The target was the gamma-butyrobetaine hydroxylase-like N-terminal domain-containing protein from Pirellula sp. SH-Sr6A.

Target sequence: MMHRPKSLKLSPRRSLEIEWDDGAVLDYPFRHLRDACPCATCKEKKRASDGKPANPLAILAPSETVPLSVAEVRPVGNYAYNIGFSDGHSSGLFTIEYLRQIGKPMPPP

Starting minibinder sequence: GRFRAEIDGKYFPVEAKGSFMSERRLERIARRLIRLYENEIRKYLKRGKISVFIVVDEDNEVIMQIIVETGDEIEYKFFNAPLSEVD

The predicted pose of the binder on its target:
Amino acid sequence: MMHRPKSLKLSPRRSLEIEWDDGAVLDYPFRHLRDACPCATCKEKKRASDGKPANPLAILAPSETVPLSVAEVRPVGNYAYNIGFSDGHSSGLFTIEYLRQIGKPMPPP
Amino acid sequence: GRFRAEIDGKYFPVEAKGSFMSERRLERIARRLIRLYENEIRKYLKRGKISVFIVVDEDNEVIMQIIVETGDEIEYKFFNAPLSEVD
Repeated sequence: MMHRPKSLKLSPRRSLEIEWDDGAVLDYPFRHLRDACPCATCKEKKRASDGKPANPLAILAPSETVPLSVAEVRPVGNYAYNIGFSDGHSSGLFTIEYLRQIGKPMPPP
Repeated sequence: GRFRAEIDGKYFPVEAKGSFMSERRLERIARRLIRLYENEIRKYLKRGKISVFIVVDEDNEVIMQIIVETGDEIEYKFFNAPLSEVD
């Protein structure tokens, strides 16, 4: 049985909290969501970096030097959410199934 | 389309979208969905400012997203209903 979100909360801890219809509450730090973005561009960047040593001369883009936040969450049909990030990236379509897979346990109080 | 709705003297913005629907039909569906979840919306109105976004799936479901802003926190609540219940 596929579980569905009841609510999503943008917490002051810079994370998304999702309460699921089975009572589970999972944590999604904004950086974790951004790194896990399933769009084609993000998948290609991840594949390219996995096969190469880190570049110590890499220069951070200006958007990479500010704290990341989630700017927008919109439902797409009944199966996904489009999540937009403060770095301008908004092409991520996070299916409900994928969100359940990548969620982390809530940190202790 | 965009409009404002009212519960207990408190107004909040509503945006509704639906493919291949007249604006009148879309607003009627949206207002019926708001009535269906009136008690839940009333709870959120007590907590903070709200905004409502409604997506009408032509052949499936109507999805209501309630954005609740309380100080520094933003919370998204989701409610579904079959289109047949609110059309």

All structures, and all judgments of whether a mutation strengthened, weakened or preserved binding, were computed rather than measured.

## Variant 1: F78V

F78V, in binder strand 5, was predicted to bind more tightly than the starting design and became the template for further mutations. The phenylalanine had rested against target L8, P75 and Y81, whereas valine touched target K6 and kept the backbone hydrogen bond to it. Elsewhere, binder D57 gained a hydrogen bond to target N78, although binder I63 and K77 lost contacts and binder K17 approached the like-charged target R74. Valine's preference for β-strands may have outweighed the lost packing.

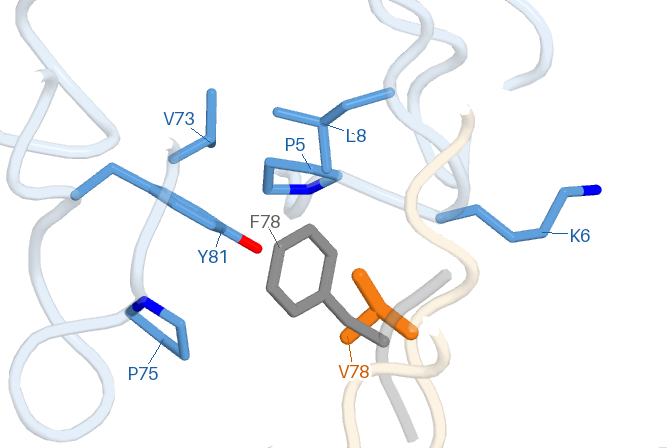
F78V, with the old side chain in gray, the new one in orange, and target residues including K6, L8, P75 and Y81 in blue. In every panel, a dashed line is a polar contact in that particular model; the discussion ignores those that don't recur across predictions.

## Variant 2: D72T and Y76H

D72T with Y76H ranked worse than the template. Binder loop position 72 made no stable target contact in either form. On strand 5, histidine retained the tyrosine's contacts with target L8 and V73 and added a hydrogen bond to the V73 backbone, but no longer reached target L10. The smaller, more polar ring may have covered this hydrophobic patch less well.

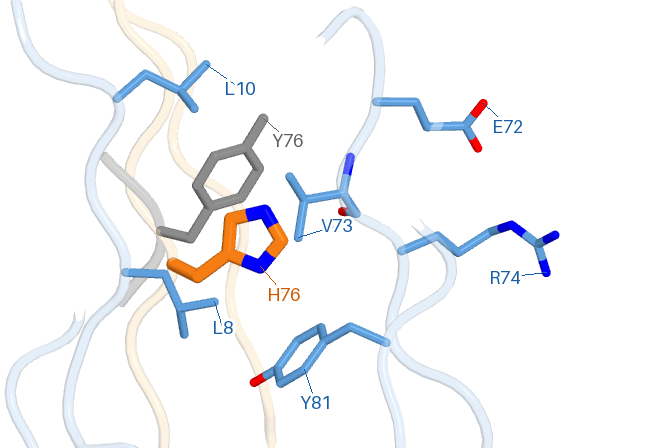
Y76H beside target L8, L10 and V73.

## Variant 3: D59P and I74F

Computed binding fell sharply with D59P and I74F. In the template, binder loop residue D59 hydrogen-bonded to target N78, and binder I74 met target L10 through both backbone and side chain. The variant could not be placed reliably on the target. Proline may have distorted the loop, or phenylalanine may have crowded the strand pairing.

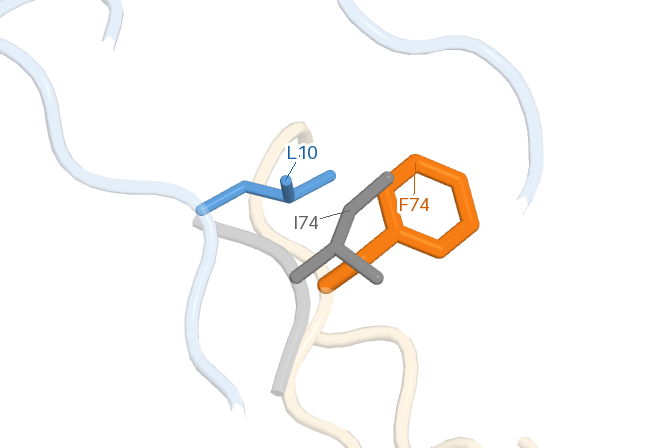
I74F beside target L10.

## Variant 4: E73T and Y76R

The strand 5 mutations E73T and Y76R were predicted to weaken binding greatly. Binder E73 had only grazed the target, while Y76 had covered target L8, L10 and V73. No dependable binding arrangement emerged. A charged arginine on that nonpolar patch seemed the likelier cause, although it was not tested alone.

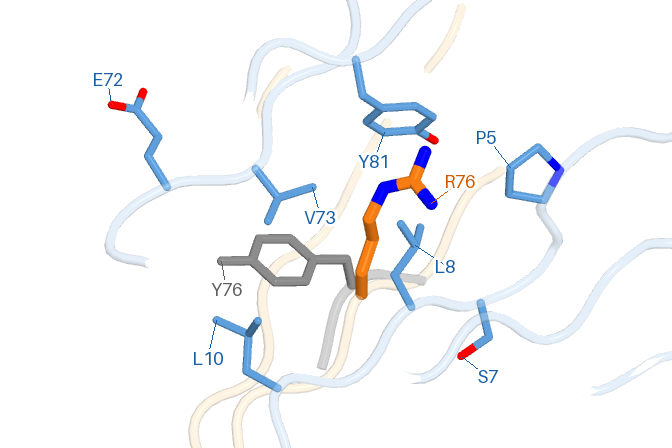
Y76R, superimposed on the template's pose, near target L8, L10 and V73.

## Variant 5: Q65M and E75T

Q65M with E75T ranked better, and both mutations entered the template. On binder strand 4, methionine gave up the glutamine's hydrogen bond to the target V73 backbone but stayed against target P75. On strand 5, T75 only brushed target K9, where glutamate had made closer contact. Binder E61 gained a hydrogen bond to target N78, and binder K77 regained contact with target S7. A nonpolar partner for the proline or a strand-favoring threonine could each have contributed.

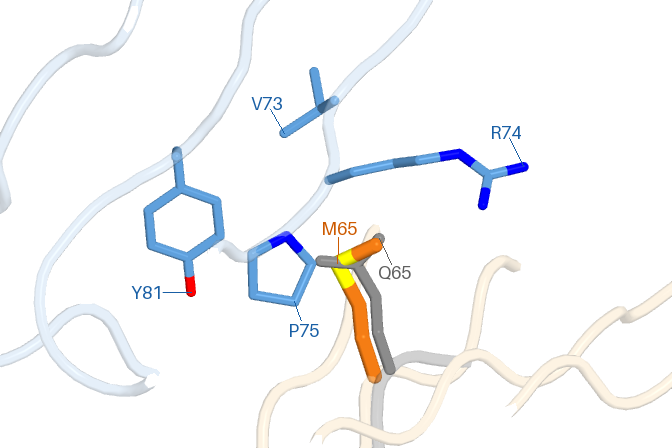
Q65M with target V73, R74, P75 and Y81.

## Variant 6: Y76L

Y76L had a strongly negative predicted effect. The binder's tyrosine had spanned target L8, L10 and V73, and with leucine the modelled complex became uncertain. Hydrophobicity alone thus appeared insufficient here, perhaps because the patch called for the reach and flat face of the tyrosine ring.

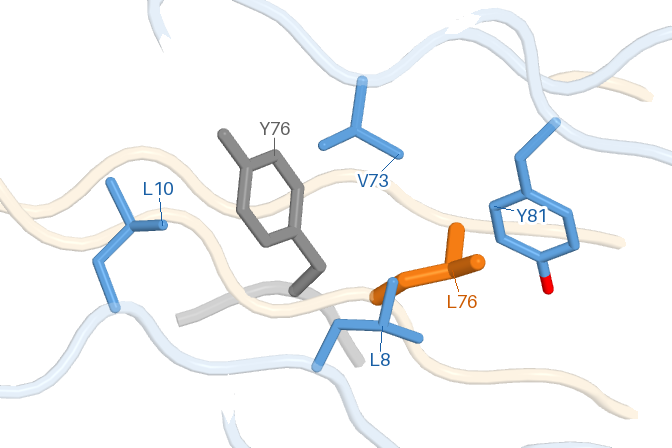
Y76L with target L8, L10, V73 and Y81.

## Variant 7: D57N

D57N, in binder strand 3, left computed binding about the same and was not retained. Asparagine remained against target G77 and N78 but lost the hydrogen bond to N78, suggesting that neither that bond nor the negative charge was essential.

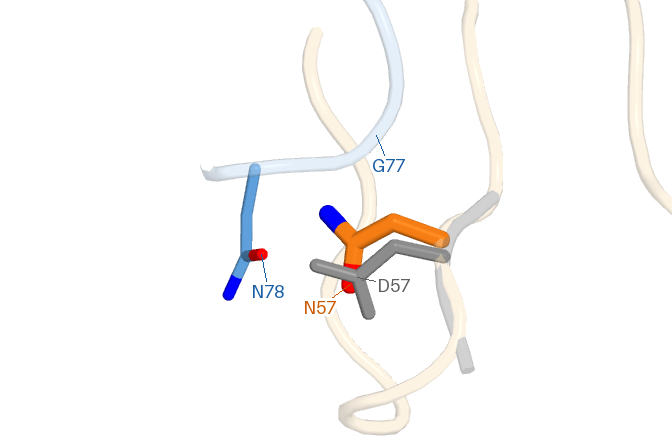
D57N beside target G77 and N78.

## Variant 8: I63Y

The I63Y variant was predicted to bind much more weakly. Isoleucine on binder strand 4 had touched target P75 and N78, whereas tyrosine touched target R4 and N78. Binder D57 also lost contact with target G77, and binder E61 and K77 lost their hydrogen bonds to target N78 and S7, respectively. The larger ring probably fitted poorly and disturbed the surrounding interface.

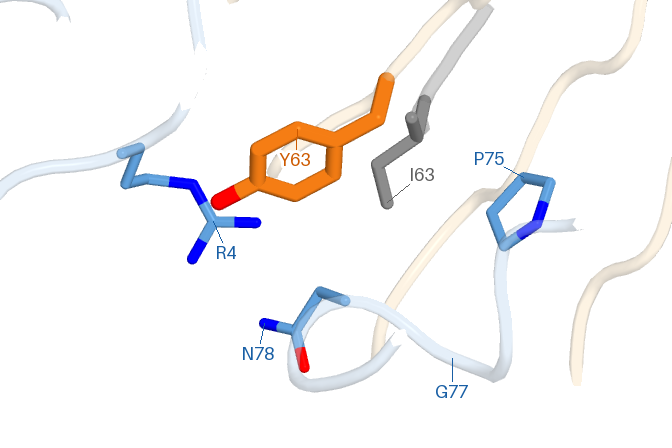
I63Y with target R4, P75, G77 and N78.

## Variant 9: E15R and M65K

E15R with M65K ranked far worse. The mutations replaced the strand 2 glutamate that formed a salt bridge with target R74 and the methionine that lay against target P75, and no reliable complex was obtained. Both added positive charge near target R74, and lysine may also have been a poor partner for the nonpolar proline ring.

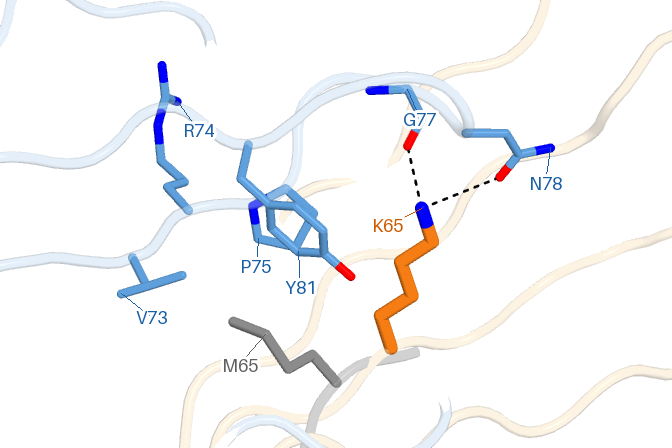
M65K near target V73, R74, P75 and Y81.

## Variant 10: Y76F and V78L

Y76F and V78L together were expected to hurt binding severely. Binder positions 76 and 78 had formed backbone hydrogen bonds with target L8 and K6, but the variant's placement was too uncertain to assign contacts. Either the missing tyrosine hydroxyl or leucine's weaker strand preference could have been responsible.

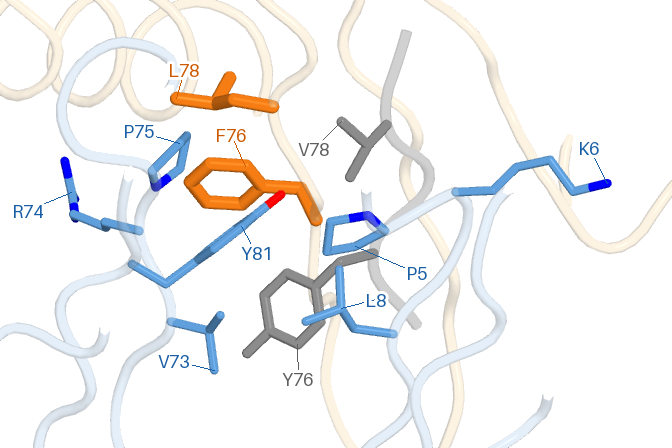
Y76F and V78L, superimposed on the template's pose, near target K6, L8, V73 and Y81.

## Variant 11: E73F

Computed binding dropped steeply with E73F. The binder's glutamate had only skimmed target K9, L10 and P12, while phenylalanine settled against target K9, S11 and P12. The added contact did not explain the result, although losing a negative charge near the lysine may have mattered.

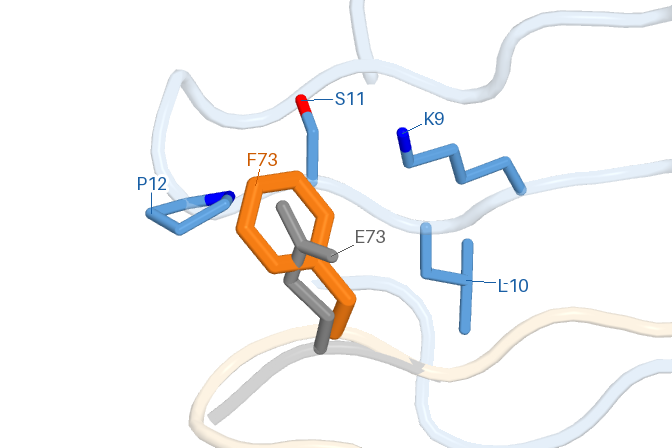
E73F with target K9, L10, S11 and P12.

## Variant 12: I74T and N80Y

The predicted effect of I74T with N80Y was positive, and this variant became the template. Threonine preserved the backbone pairing and side-chain contact with target L10. Farther along binder strand 5, asparagine had scarcely reached target R4, whereas tyrosine lay against it and hydrogen-bonded to the target P5 backbone. Aromatic rings pair well with arginine, which offered a plausible explanation, but the two mutations were not separated.

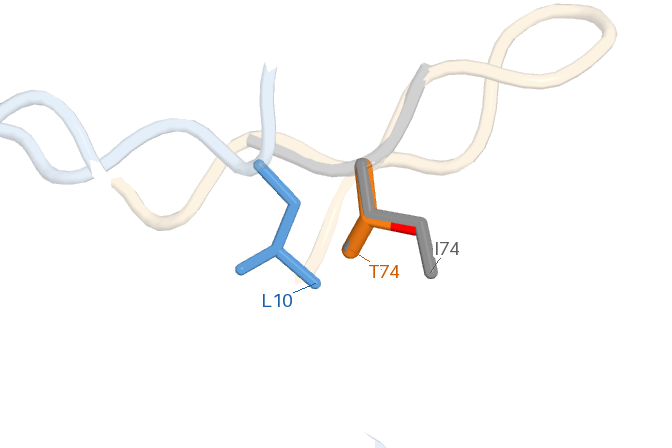
I74T beside target L10.

## Variant 13: E15R and F53Q

E15R with F53Q ranked about level with the template, which was kept. The salt bridge to target R74 disappeared, and glutamine on binder strand 3 only grazed target R74 and P75, which phenylalanine had covered. New contacts from binder M65 to target Y81, and from binder D72 and E73 to target P12, may have compensated. The tolerance of E15R here pointed to M65K as the likelier problem in variant 9.

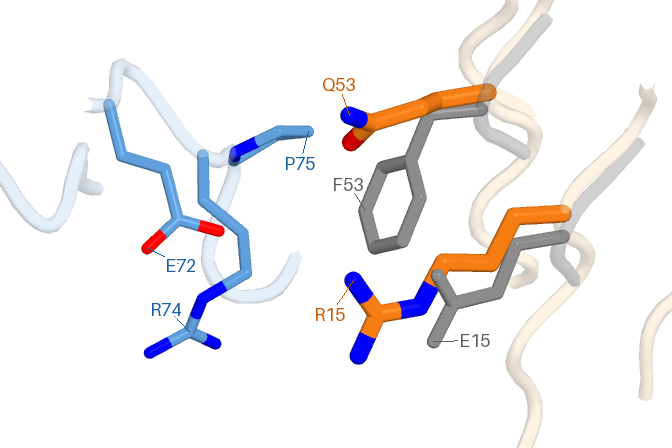
F53Q and E15R with target E72, R74 and P75.

## Variant 14: F53V and D57E

F53V with D57E had a roughly neutral predicted effect and was not adopted. Valine kept contact with target P75 but not R74, and glutamate reproduced the aspartate's contacts with target G77 and N78. Binder D59 gained a hydrogen bond to target N78 as binder K77 lost one to target S7, changes that may have offset each other.

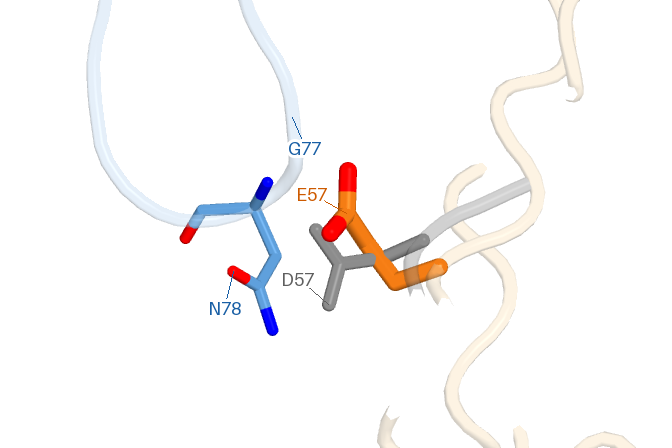
D57E beside target G77 and N78.

## Variant 15: Y76L and V78Q

The variant carrying Y76L and V78Q was predicted to bind far more weakly. Backbone pairing survived at both positions, but leucine fell short of target L10, and binder K77 lost its hydrogen bond to target S7. Glutamine exchanged valine's side-chain contact with target K6 for contacts with target L8 and Y81, including a hydrogen bond to Y81. Given variant 6, the loss of tyrosine may have been enough to explain the decline.

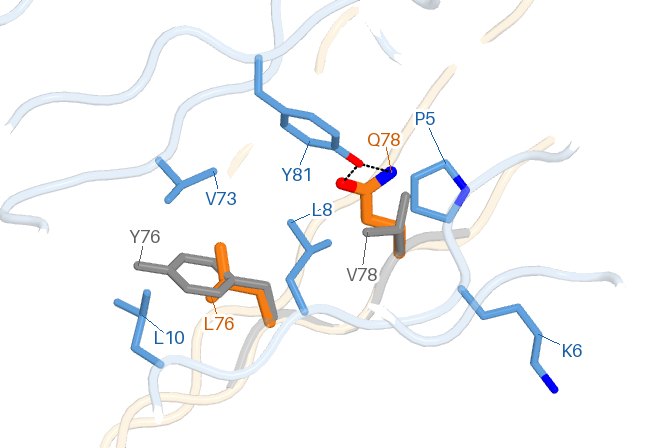
Y76L and V78Q near target K6, L8, L10, V73 and Y81.

## Variant 16: E73Q and Y80R

Computed binding went down with E73Q and Y80R. Glutamine removed the salt bridge that binder E73 made with target K9 in this template. Arginine lost the tyrosine's hydrogen bond to target P5 and brought a like charge against target R4, whose salt bridge with binder E61 also disappeared. Both mutations appeared to worsen the charge match with this basic stretch of the target.

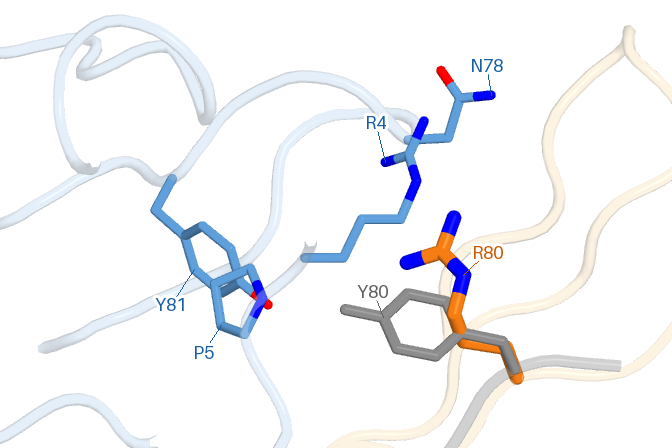
Y80R with target R4, P5, N78 and Y81.

## Variant 17: D59A and V78S

D59A with V78S ranked much worse. Alanine removed only a marginal contact with target N78. Serine kept the backbone hydrogen bond to target K6 but lost the side-chain contact, and binder V55 no longer met target P75. A small polar residue may have supported strand 5 less well than valine, although an effect of D59A could not be excluded.

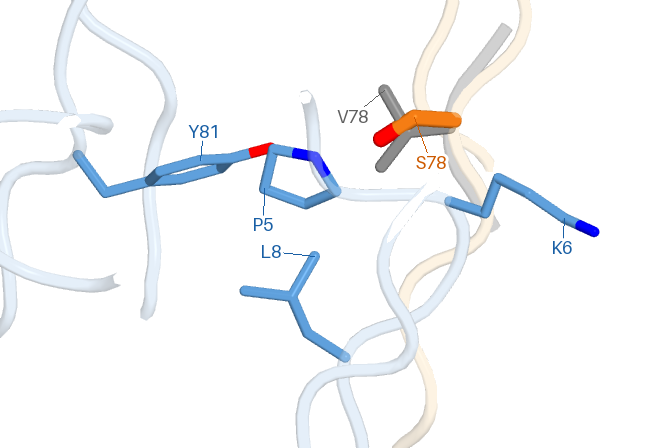
V78S with target P5, K6, L8 and Y81.

## Variant 18: E15R and F53I

E15R and F53I together were expected neither to help nor to hurt appreciably, and the template was unchanged. Isoleucine stayed against target P75, while the salt bridge and packing at target R74 were lost. As in variants 13 and 14, close engagement of that arginine appeared dispensable.

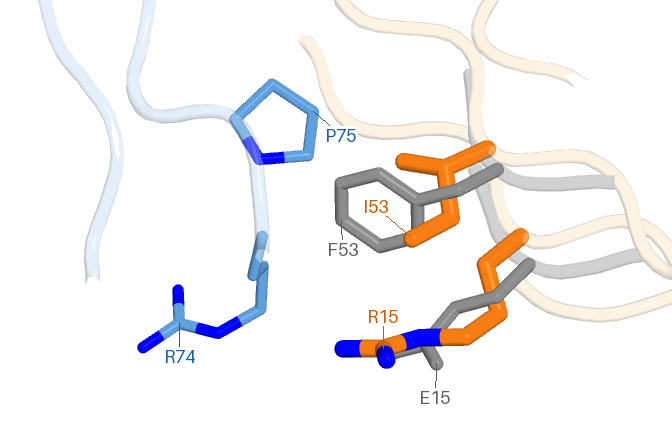
F53I and E15R beside target R74 and P75.

## Variant 19: D57T and D59N

D57T with D59N made little difference to computed binding and was not carried forward. Threonine remained against target G77 and N78 without the hydrogen bond, and asparagine, like the aspartate before it, only brushed target N78. Binder V55 lost its contacts with target P75 and G77. This target loop seemed to accept neutral partners as readily as acidic ones.

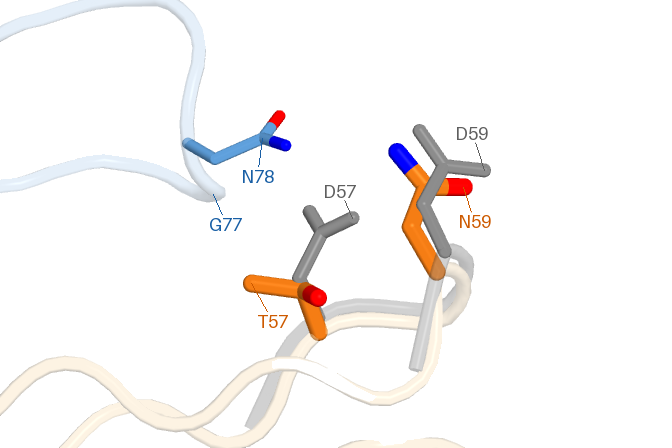
D57T and D59N beside target G77 and N78.

## Final design and target preferences

The best design was variant 12, which carried Q65M, I74T, E75T, V at position 78 from F78V, and N80Y. It ranked far better than the starting design, and its interface was predicted with confidence.

Final sequence: GRFRAEIDGKYFPVEAKGSFMSERRLERIARRLIRLYENEIRKYLKRGKISVFIVVDEDNEVIMMIIVETGDETTYKVFYAPLSEVD

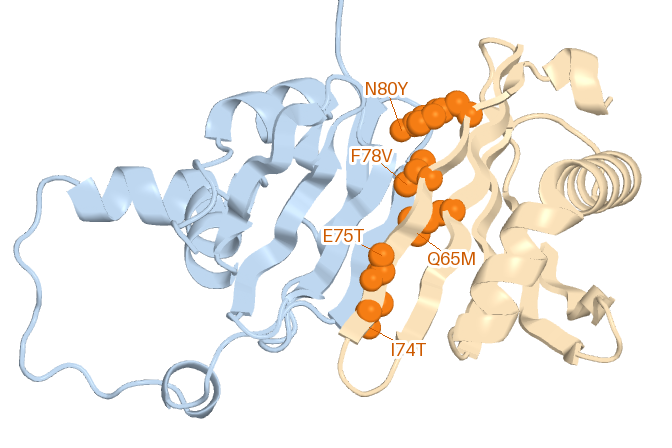
The final complex, with the target in pale blue, the binder in pale orange and the side chains that differ from the start as orange spheres.

The predictions favored a binder strand that paired with target L10, L8 and K6 through the backbones of positions 74, 76 and 78. Tyrosine was preferred at 76, over target L8, L10 and V73, and every variant replacing it ranked lower. Valine was preferred at 78, and β-branched residues also suited 74. On either side, the best design matched binder E73 with target K9, and binder Y80 and E61 with target R4. Around target P75 and N78, it used the nonpolar, nonaromatic side chains of binder M65 and I63. Binder positions 15, 53 and 57 were more permissive.

The predictions argued against bulky aromatics at binder positions 63 and 73 and against leucine at 76. On the less direct evidence of paired mutations, they also disfavored positive charge at binder positions 65, 76 and 80 and polar side chains at 78.